# Reshaping a nanobody against an ACT domain

The target is an ACT domain-containing protein from Pseudomonadota, and the sequence used here may be just one domain of it.

Target sequence: MSDCASFTVARFTVLAEAYPGLLSRVLEPFAKRDLTPDRLRAQREGEYLRVEIGLDAMPVEMLHLVAGNLGQIVGVLRVEAMEGRHIRLAA

The starting binder is a 125-residue nanobody (VHH) that cannot be placed on the target with any confidence.

Starting sequence: QVQLVESGGGLVQAGGSLRLSCAASGRTFSSYSMGWFRQAPGKEREFVAAINRNGNILYYADSVKGRFTISRDNAKNTVYLQMNSLKPEDTAVYYCAASRGDWYDLDSEENVDYWGQGTQVTVSS

Predicted structure:
Amino acid sequence: MSDCASFTVARFTVLAEAYPGLLSRVLEPFAKRDLTPDRLRAQREGEYLRVEIGLDAMPVEMLHLVAGNLGQIVGVLRVEAMEGRHIRLAA
Amino acid sequence: QVQLVESGGGLVQAGGSLRLSCAASGRTFSSYSMGWFRQAPGKEREFVAAINRNGNILYYADSVKGRFTISRDNAKNTVYLQMNSLKPEDTAVYYCAASRGDWYDLDSEENVDYWGQGTQVTVSS
């Protein structure tokens, strides 16, 4: 019996320049992959925006894809990704 | 080829801080994703943190969330691990790691291409 898809608790923190389209661009990598954030928080810090995105059951193989997408967004200075407990779910 | 040498380990009281450094030799340091692992006595080596080639994506194990910060300076061929709010559970030999793959390959030691010799960190209560 082959392994089923693995999921993880994931958290992303994005530090970026604050401009009107930034938040929409941050959310796009999740939307493209049919991932709905379980938690989302954005805080304006002067000229920057700090965006925190949490998912309780993110497919493990998508974590690096999303982090990479976030890192390529215009104005993003830093992406911190954090992987928590892995969860194996039967398909 | 790259050679990795860690430094900065030592004895510190709980709640204290240490900064580890890993100096890399070789022409293509900026082509490697870098990371840190640690191994406590009698336990398996475990992932701590990783950073991508240009230093803008940082990846951490949940156990060090908010306490450790990984960074790199490609001009100095060095990767760092700033360890704050140290706990006795952080006591381990810390290893610098490099991979030709992406930063996410560094969450498993099987994907590490080069290891440092390790530096001992001891946190007393």
């Amino acid at each position: 019996m082959s392994d089923c898809a693995s999921f993880t608790v994931a958290r992303f923190t994005v530090l970026a320049e604050a401009y009107p389209g930034l938040l929409s661009r941050v959310l796009e990598p999740f939307a493209k992959r049919d991932l709905t954030p379980d938690r989302l928080r954005a805080q304006r810090e002067g000229e920057y925006l700090r965006v925190e995105i949490g998912l309780d059951a993110m497919p493990v193989e998508m974590l690096h894809l999303v982090a990479g997408n976030l890192g390529q967004i215009v104005g993003v200075l830093r992406v911190e990704a954090m992987e928590g407990r892995h969860i194996r779910l039967a398909a | 080829q790259v050679q990795l040498v860690e430094s900065g380990g030592g004895l510190v009281q709980a709640g204290g801080s240490l900064r580890l450094s890993c100096a890399a030799s070789g022409r293509t340091f900026s082509s490697y994703s870098m990371g840190w692992f640690r191994q406590a006595p009698g336990k398996e080596r475990e992932f701590v943190a990783a950073i991508n080639r240009n230093g803008n994506i940082l990846y951490y194990a949940d156990s060090v969330k908010g306490r450790f910060t990984i960074s790199r300076d490609n001009a100095k061929n060095t990767v760092y691990l700033q360890m704050n709010s140290l706990k006795p559970e952080d006591t381990a030999v810390y290893y610098c790691a490099a991979s030709r793959g992406d930063w996410y390959d560094l969450d498993s030691e099987e994907n590490v291409d080069y290891w440092g010799q390790g530096t001992q960190v001891t946190v007393s209560s």

All structures and binding outcomes here are predictions from modeled interfaces, not measurements. Residues are numbered sequentially along each chain, without an antibody numbering scheme. Each candidate makes changes to the current lead, the best binder so far, and is compared with it.

## Positions in CDR2 and CDR3

The first candidate is L58W, in CDR2, where binder Leu58 has no reliable contacts to describe. For this variant, the interface is predicted to bind worse. Its placement is also uncertain, so the structure offers no explanation, and the starting design remains the current lead.

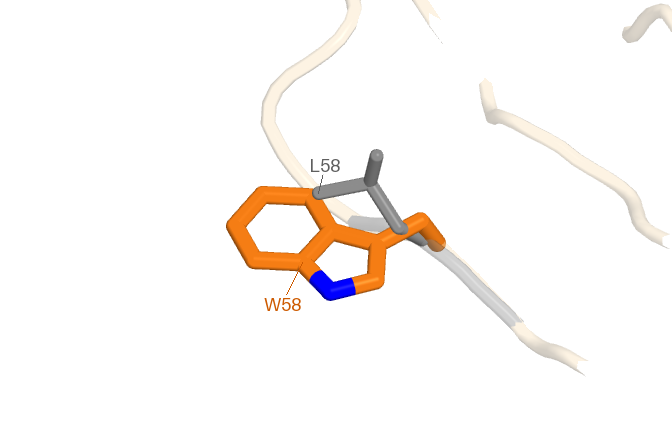
L58W is shown with the old binder laid onto the new pose, the old side chain gray and the new one orange; target residues, blue in close-ups, are too distant to be drawn. The close-ups each come from a single predicted structure, whose polar contacts are dashed; the text follows the consensus of the predictions, so the two can differ.

Next, Y104E replaces a CDR3 tyrosine whose contacts are likewise undefined. Following Y104E, the modeled complex shows improved binding. The nanobody now has a definite pose, with its Glu104 against target His64. An acidic side chain may suit this histidine better than a bulky aromatic ring does. Y104E is carried forward.

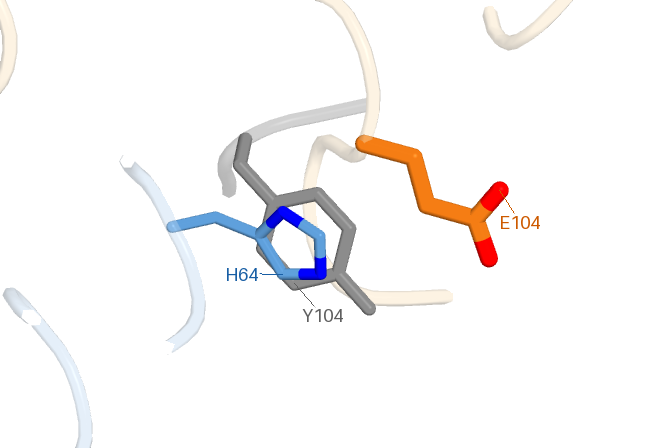
Y104E is shown beside target His64, with the old binder laid onto the new pose.

## The target strand and its neighbors

L58K + D107R introduces two positive charges. Binder Leu58 rests against target Arg78 and Glu80, and its backbone hydrogen-bonds to those of target Val79 and Ala81, as neighboring strands do in a sheet. Binder Asp107 hydrogen-bonds to target His86 but lies near the like charge of target Glu83. In our computational screen, the pair is predicted to weaken binding greatly. No reliable pose remains, and the pair is dropped. Repulsion between binder Lys58 and target Arg78 could contribute, though either change may be responsible.

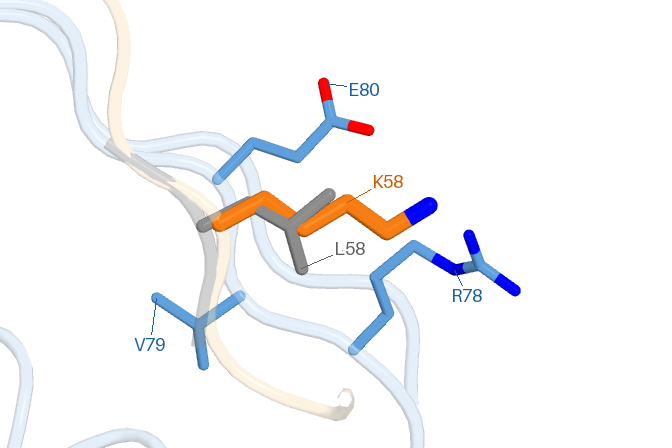
L58K is shown with target Arg78, Val79 and Glu80.

L58H alters only the leucine beside target Arg78 and Glu80. This variant is predicted to bind far worse, and it too loses the defined pose. Leucine probably covers the hydrocarbon stems of those charged side chains in a way that a polar ring cannot. The current lead stays.

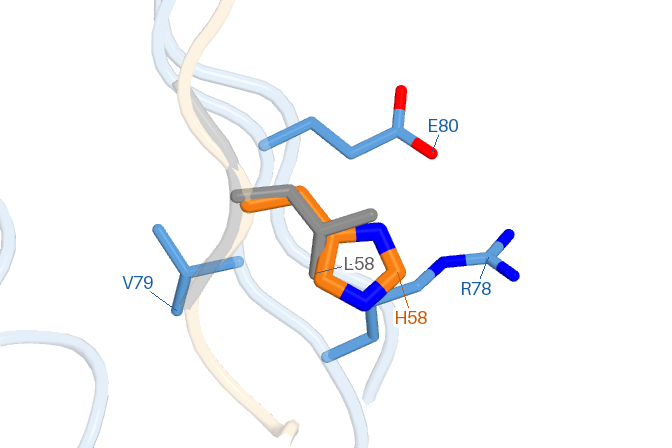
L58H is shown with target Arg78, Val79 and Glu80.

D105T + L106S + D107S rewrites part of CDR3. Both binder aspartates lie near target Glu83, which binder Leu106 also touches, and Asp107 bonds to target His86. Following these changes, the complex shows improved predicted binding. Binder Thr105 only grazes target Val60, Ser106 brushes target Glu83 and His86, and Ser107 has no lasting partner. Binder Tyr60 also loses contact with target Glu80. Since contact is reduced, relief of charge repulsion is a likely reason, although no single change can be credited. All three join the current lead.

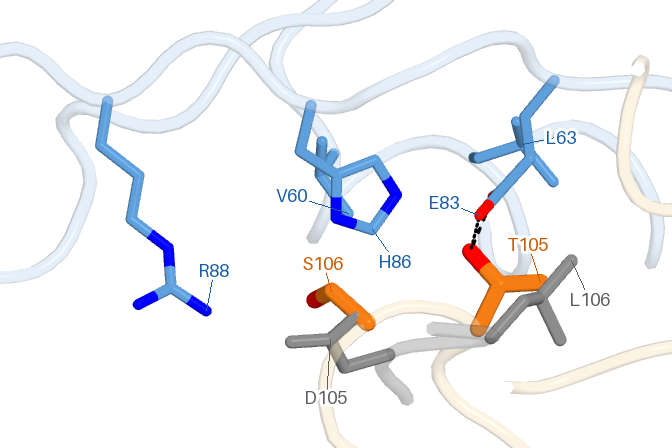
D105T and L106S are shown with target Val60, Leu63, Glu83, His86 and Arg88.

## CDR2 between helix and strand

I57V shortens a binder side chain that touches Ala67 and Gly71 in the target helix and Val79 in the target strand. In our screen, I57V is predicted to weaken binding. The valine keeps target Ala67 and Val79 but no longer reaches Gly71, whose backbone now hydrogen-bonds to binder Asn56. Binder Tyr60 and Asp62 lose their packing against target Met82 and Gly84, respectively. These losses may outweigh the new bond, and the candidate is set aside.

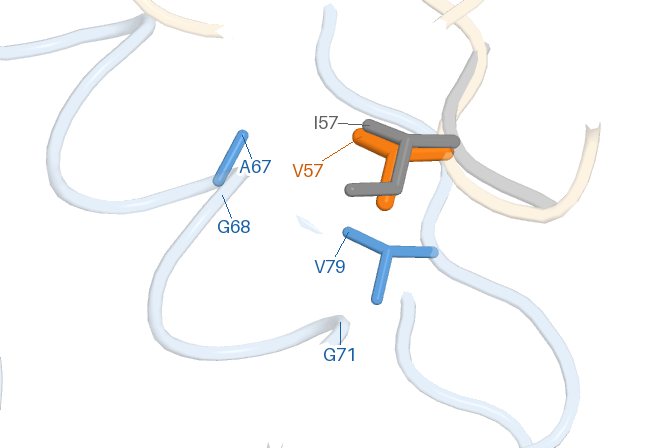
I57V is shown with target Ala67, Gly68, Gly71 and Val79.

N56M + I57L + L58I changes three consecutive binder residues. Asn56 pairs its backbone with target Val79, Ile57 sits between the target's helix and strand, and Leu58 lies against target Arg78 and Glu80. For this variant, predicted binding is far worse, and the pose becomes uncertain. The segment may need particular shapes as well as hydrophobicity, but the three effects cannot be separated. None is kept.

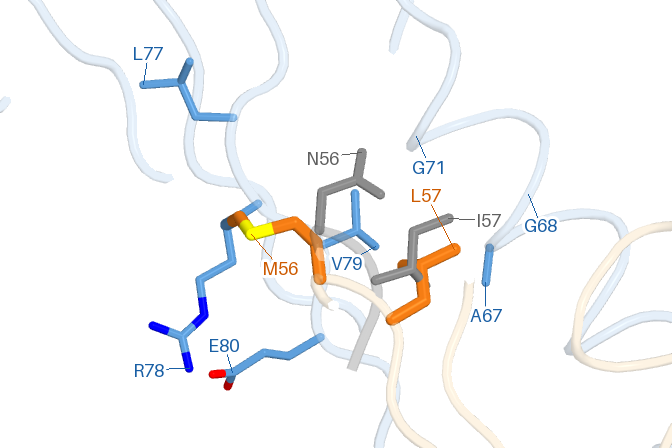
I57L and N56M are shown with target Ala67, Gly68, Gly71 and Leu77 through Glu80.

L58W is now tried on the current lead, where the leucine has defined contacts with target Arg78 and Glu80. Following the change, modeled binding is severely impaired. The nanobody can no longer be placed reliably, perhaps because the large indole fits poorly beside the paired strands. Leucine stays.

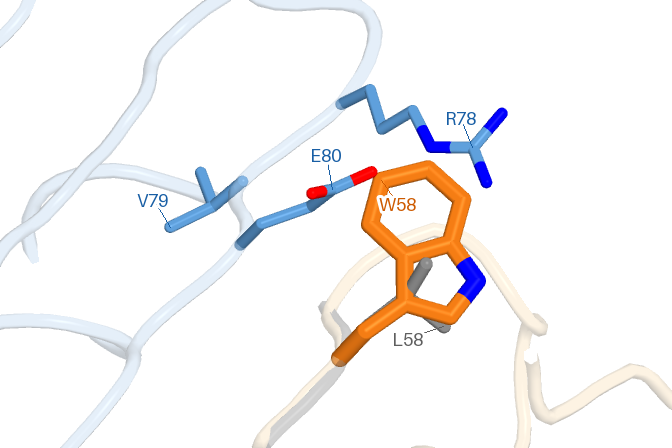
L58W is shown with target Arg78, Val79 and Glu80, with the variant laid onto the earlier design's pose.

I57V + Y59I combines the shorter residue 57 with a change at binder Tyr59, which touches target Leu63, His64, Ala67 and Ala81. In our screen, the pair is predicted to strengthen binding. Binder Ile59 keeps the tyrosine's partners, while Val57 again gives up target Gly71 and binder Asn56 bonds to it. In the binder framework, Phe47 gains target His64 and Asp62 shifts from target Gly84 to Met82. Binder Tyr60 loses target Met82, and binder Glu104 loses target His64.

Because I57V alone is unfavorable in the same background, the gain points to Y59I, at least alongside valine. A compact aliphatic side chain may fit this largely nonpolar patch better than tyrosine. Both changes are carried forward.

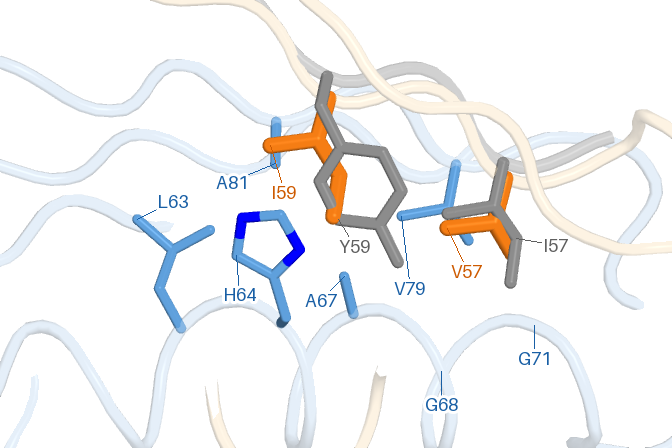
Y59I and I57V are shown with target Leu63, His64, Ala67, Gly68, Gly71, Val79 and Ala81.

## The strand edge and the helix face

N56R + L58W + E104P spans two binder loops. Asn56 hydrogen-bonds to the backbones of target Gly71 and Val79, Leu58 covers target Arg78 and Glu80, and Glu104 now rests on target Leu65. This variant is expected to bind far worse. Backbone pairing survives, but binder Arg56 loses the bond to target Gly71, Trp58 loses target Glu80, and Pro104 only skims target His64. Binder Thr105 gains target His64 and Ser106 bonds to target His86, while Ser107 loses a bond to target Glu83. Several losses probably add up, and the current lead stands.

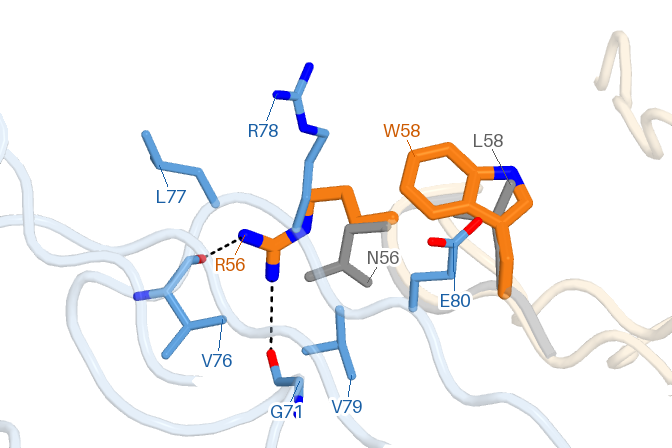
L58W and N56R are shown with target Gly71 and Val76 through Glu80.

S31I + L58W + E104P repeats two of those changes and adds one at binder Ser31, a CDR1 residue with no stable target contact. Following these changes, computed binding is impaired. Neither Ile31 nor Pro104 engages the target steadily, and binder Trp58 again misses target Glu80. Neighboring CDR3 residues find new contacts, but binder Phe47 and Ser107 let go of target Glu83. Lost packing at positions 58 and 104 may contribute. The candidate is dropped.

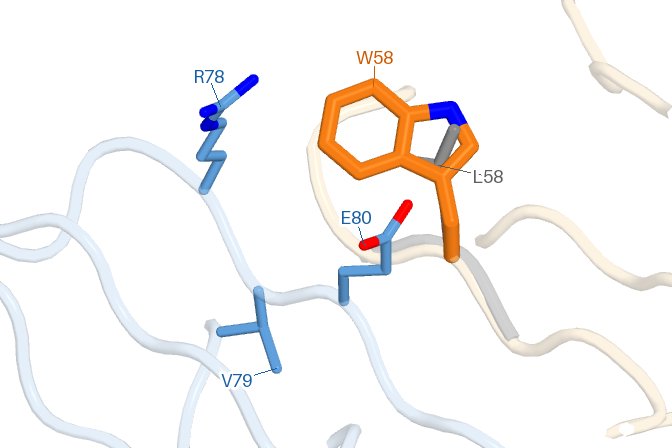
L58W is shown with target Arg78, Val79 and Glu80.

L58I + E104L + T105A replaces the leucine on target Arg78 and Glu80, the glutamate on target Leu65, and a threonine that now has no steady partner. In our screen, the set is predicted to leave binding about unchanged. Binder Ile58 keeps the backbone bonds but loses the packing. The backbone of binder Leu104 bonds to target His64, which Ala105 lightly touches. Gains in CDR3 may offset a loss in CDR2, and the current lead is retained.

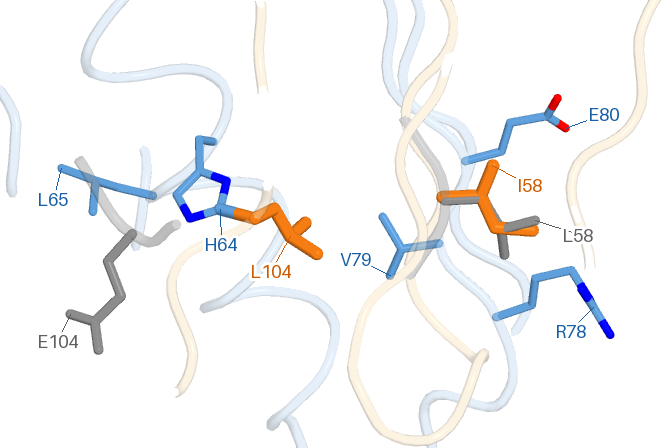
L58I and E104L are shown with target His64, Leu65, Arg78, Val79 and Glu80.

## Around target Gly71 and Arg78

N56R + E109G changes the asparagine bonded to target Gly71 and a CDR3 glutamate with no persistent target contact. For this variant, predicted binding is about the same. Binder Arg56 keeps its backbone pairing and trades the Gly71 bond for packing on target Leu77. Binder Thr105 gains a backbone bond to target His64, while Phe47 loses target Glu83. The exchanges appear to balance, and neither change is adopted.

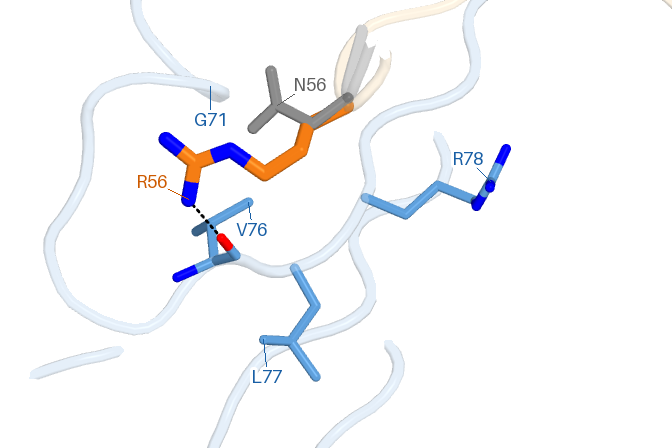
N56R is shown with target Gly71, Val76, Leu77 and Arg78.

N56R + L58W alters the same asparagine together with the leucine on target Arg78 and Glu80. Following this pair, modeled binding falls steeply. Binder Arg56 bonds to the backbone of target Val76 instead of Gly71, Trp58 lies along target Arg78, Val79 and Glu80, and Tyr60 gains target Glu80. Strand pairing is intact, so the contacts do not explain a drop this large. The current lead stays.

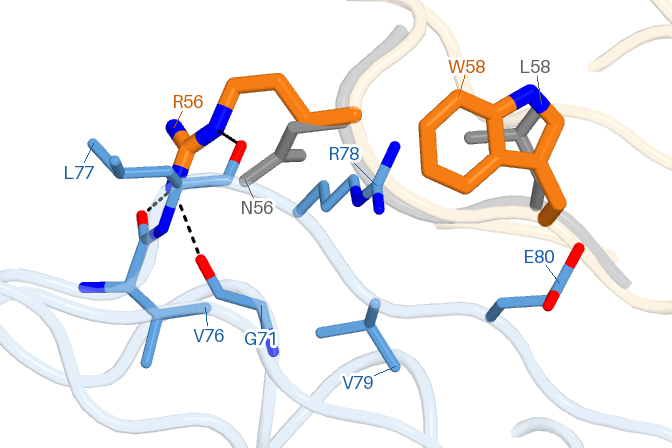
L58W and N56R are shown with target Gly71 and Val76 through Glu80.

A50Y + N56Q + L58I changes those two strand-pairing residues and binder Ala50, which has no steady hold on the target. In our screen, the set is predicted to weaken binding greatly. Binder Gln56 bonds to the backbones of target Gly71 and Val76, Ile58 retains only backbone bonds, and Phe47 loses target Glu83. Tyr50 finds no stable target partner and might crowd the binder's own residues, though its effect is not isolated. The set is discarded.

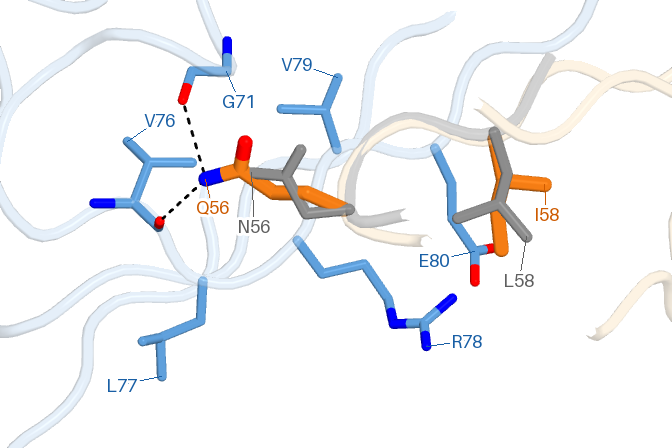
N56Q and L58I are shown with target Gly71 and Val76 through Glu80.

L58W is tried alone on the current lead, again replacing the leucine against target Arg78 and Glu80. This variant is predicted to bind worse. Tryptophan keeps both partners and the backbone bonds, and binder Tyr60 gains target Glu80. The contacts give no clear cause, though a poorer fit of the bulky ring is plausible. Leucine is retained.

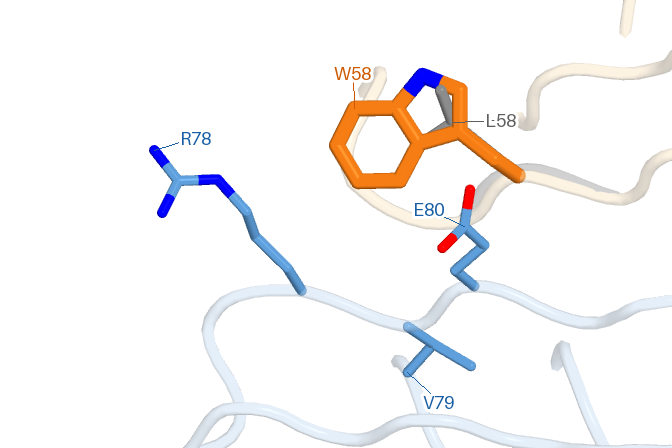
L58W is shown with target Arg78, Val79 and Glu80.

## The whole interface

The best design overall carries I57V + Y59I + Y104E + D105T + L106S + D107S. It has a confidently modeled interface and is predicted to bind far better than the starting design.

Final sequence: QVQLVESGGGLVQAGGSLRLSCAASGRTFSSYSMGWFRQAPGKEREFVAAINRNGNVLIYADSVKGRFTISRDNAKNTVYLQMNSLKPEDTAVYYCAASRGDWETSSSEENVDYWGQGTQVTVSS

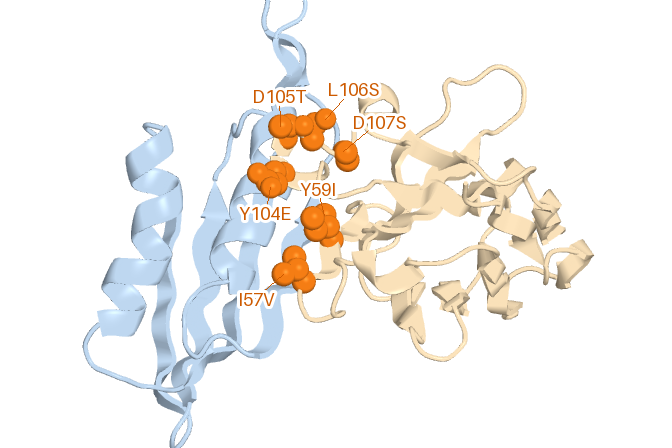
The final complex is shown with the target pale blue, the binder pale orange and the side chains that differ from the start as orange spheres.

The predictions favor a binder that pairs its backbone with the target strand at Val79, Ala81 and Glu83, here through binder Asn56, Leu58, Tyr60 and Asp62. Along this segment, they favor leucine at 58 and compact hydrophobic residues facing the target helix: isoleucine at 59, with valine at 57 favored only in its company. Asparagine at 56 supplies a hydrogen bond to target Gly71, although arginine is tolerated in one combination.

Around this core, binder Phe47, Trp103 and Ser107 gather on target His64, binder Glu104 rests on target Leu65, and binder Lys65 forms a salt bridge with target Glu80. Glutamate is preferred to tyrosine at 104, though its charge may not be essential, and small neutral residues are favored at 105 to 107.

The predictions argue against acidic side chains near target Glu83 and, most consistently, against a ring at position 58, where tryptophan lowers predicted binding even when it preserves the contacts.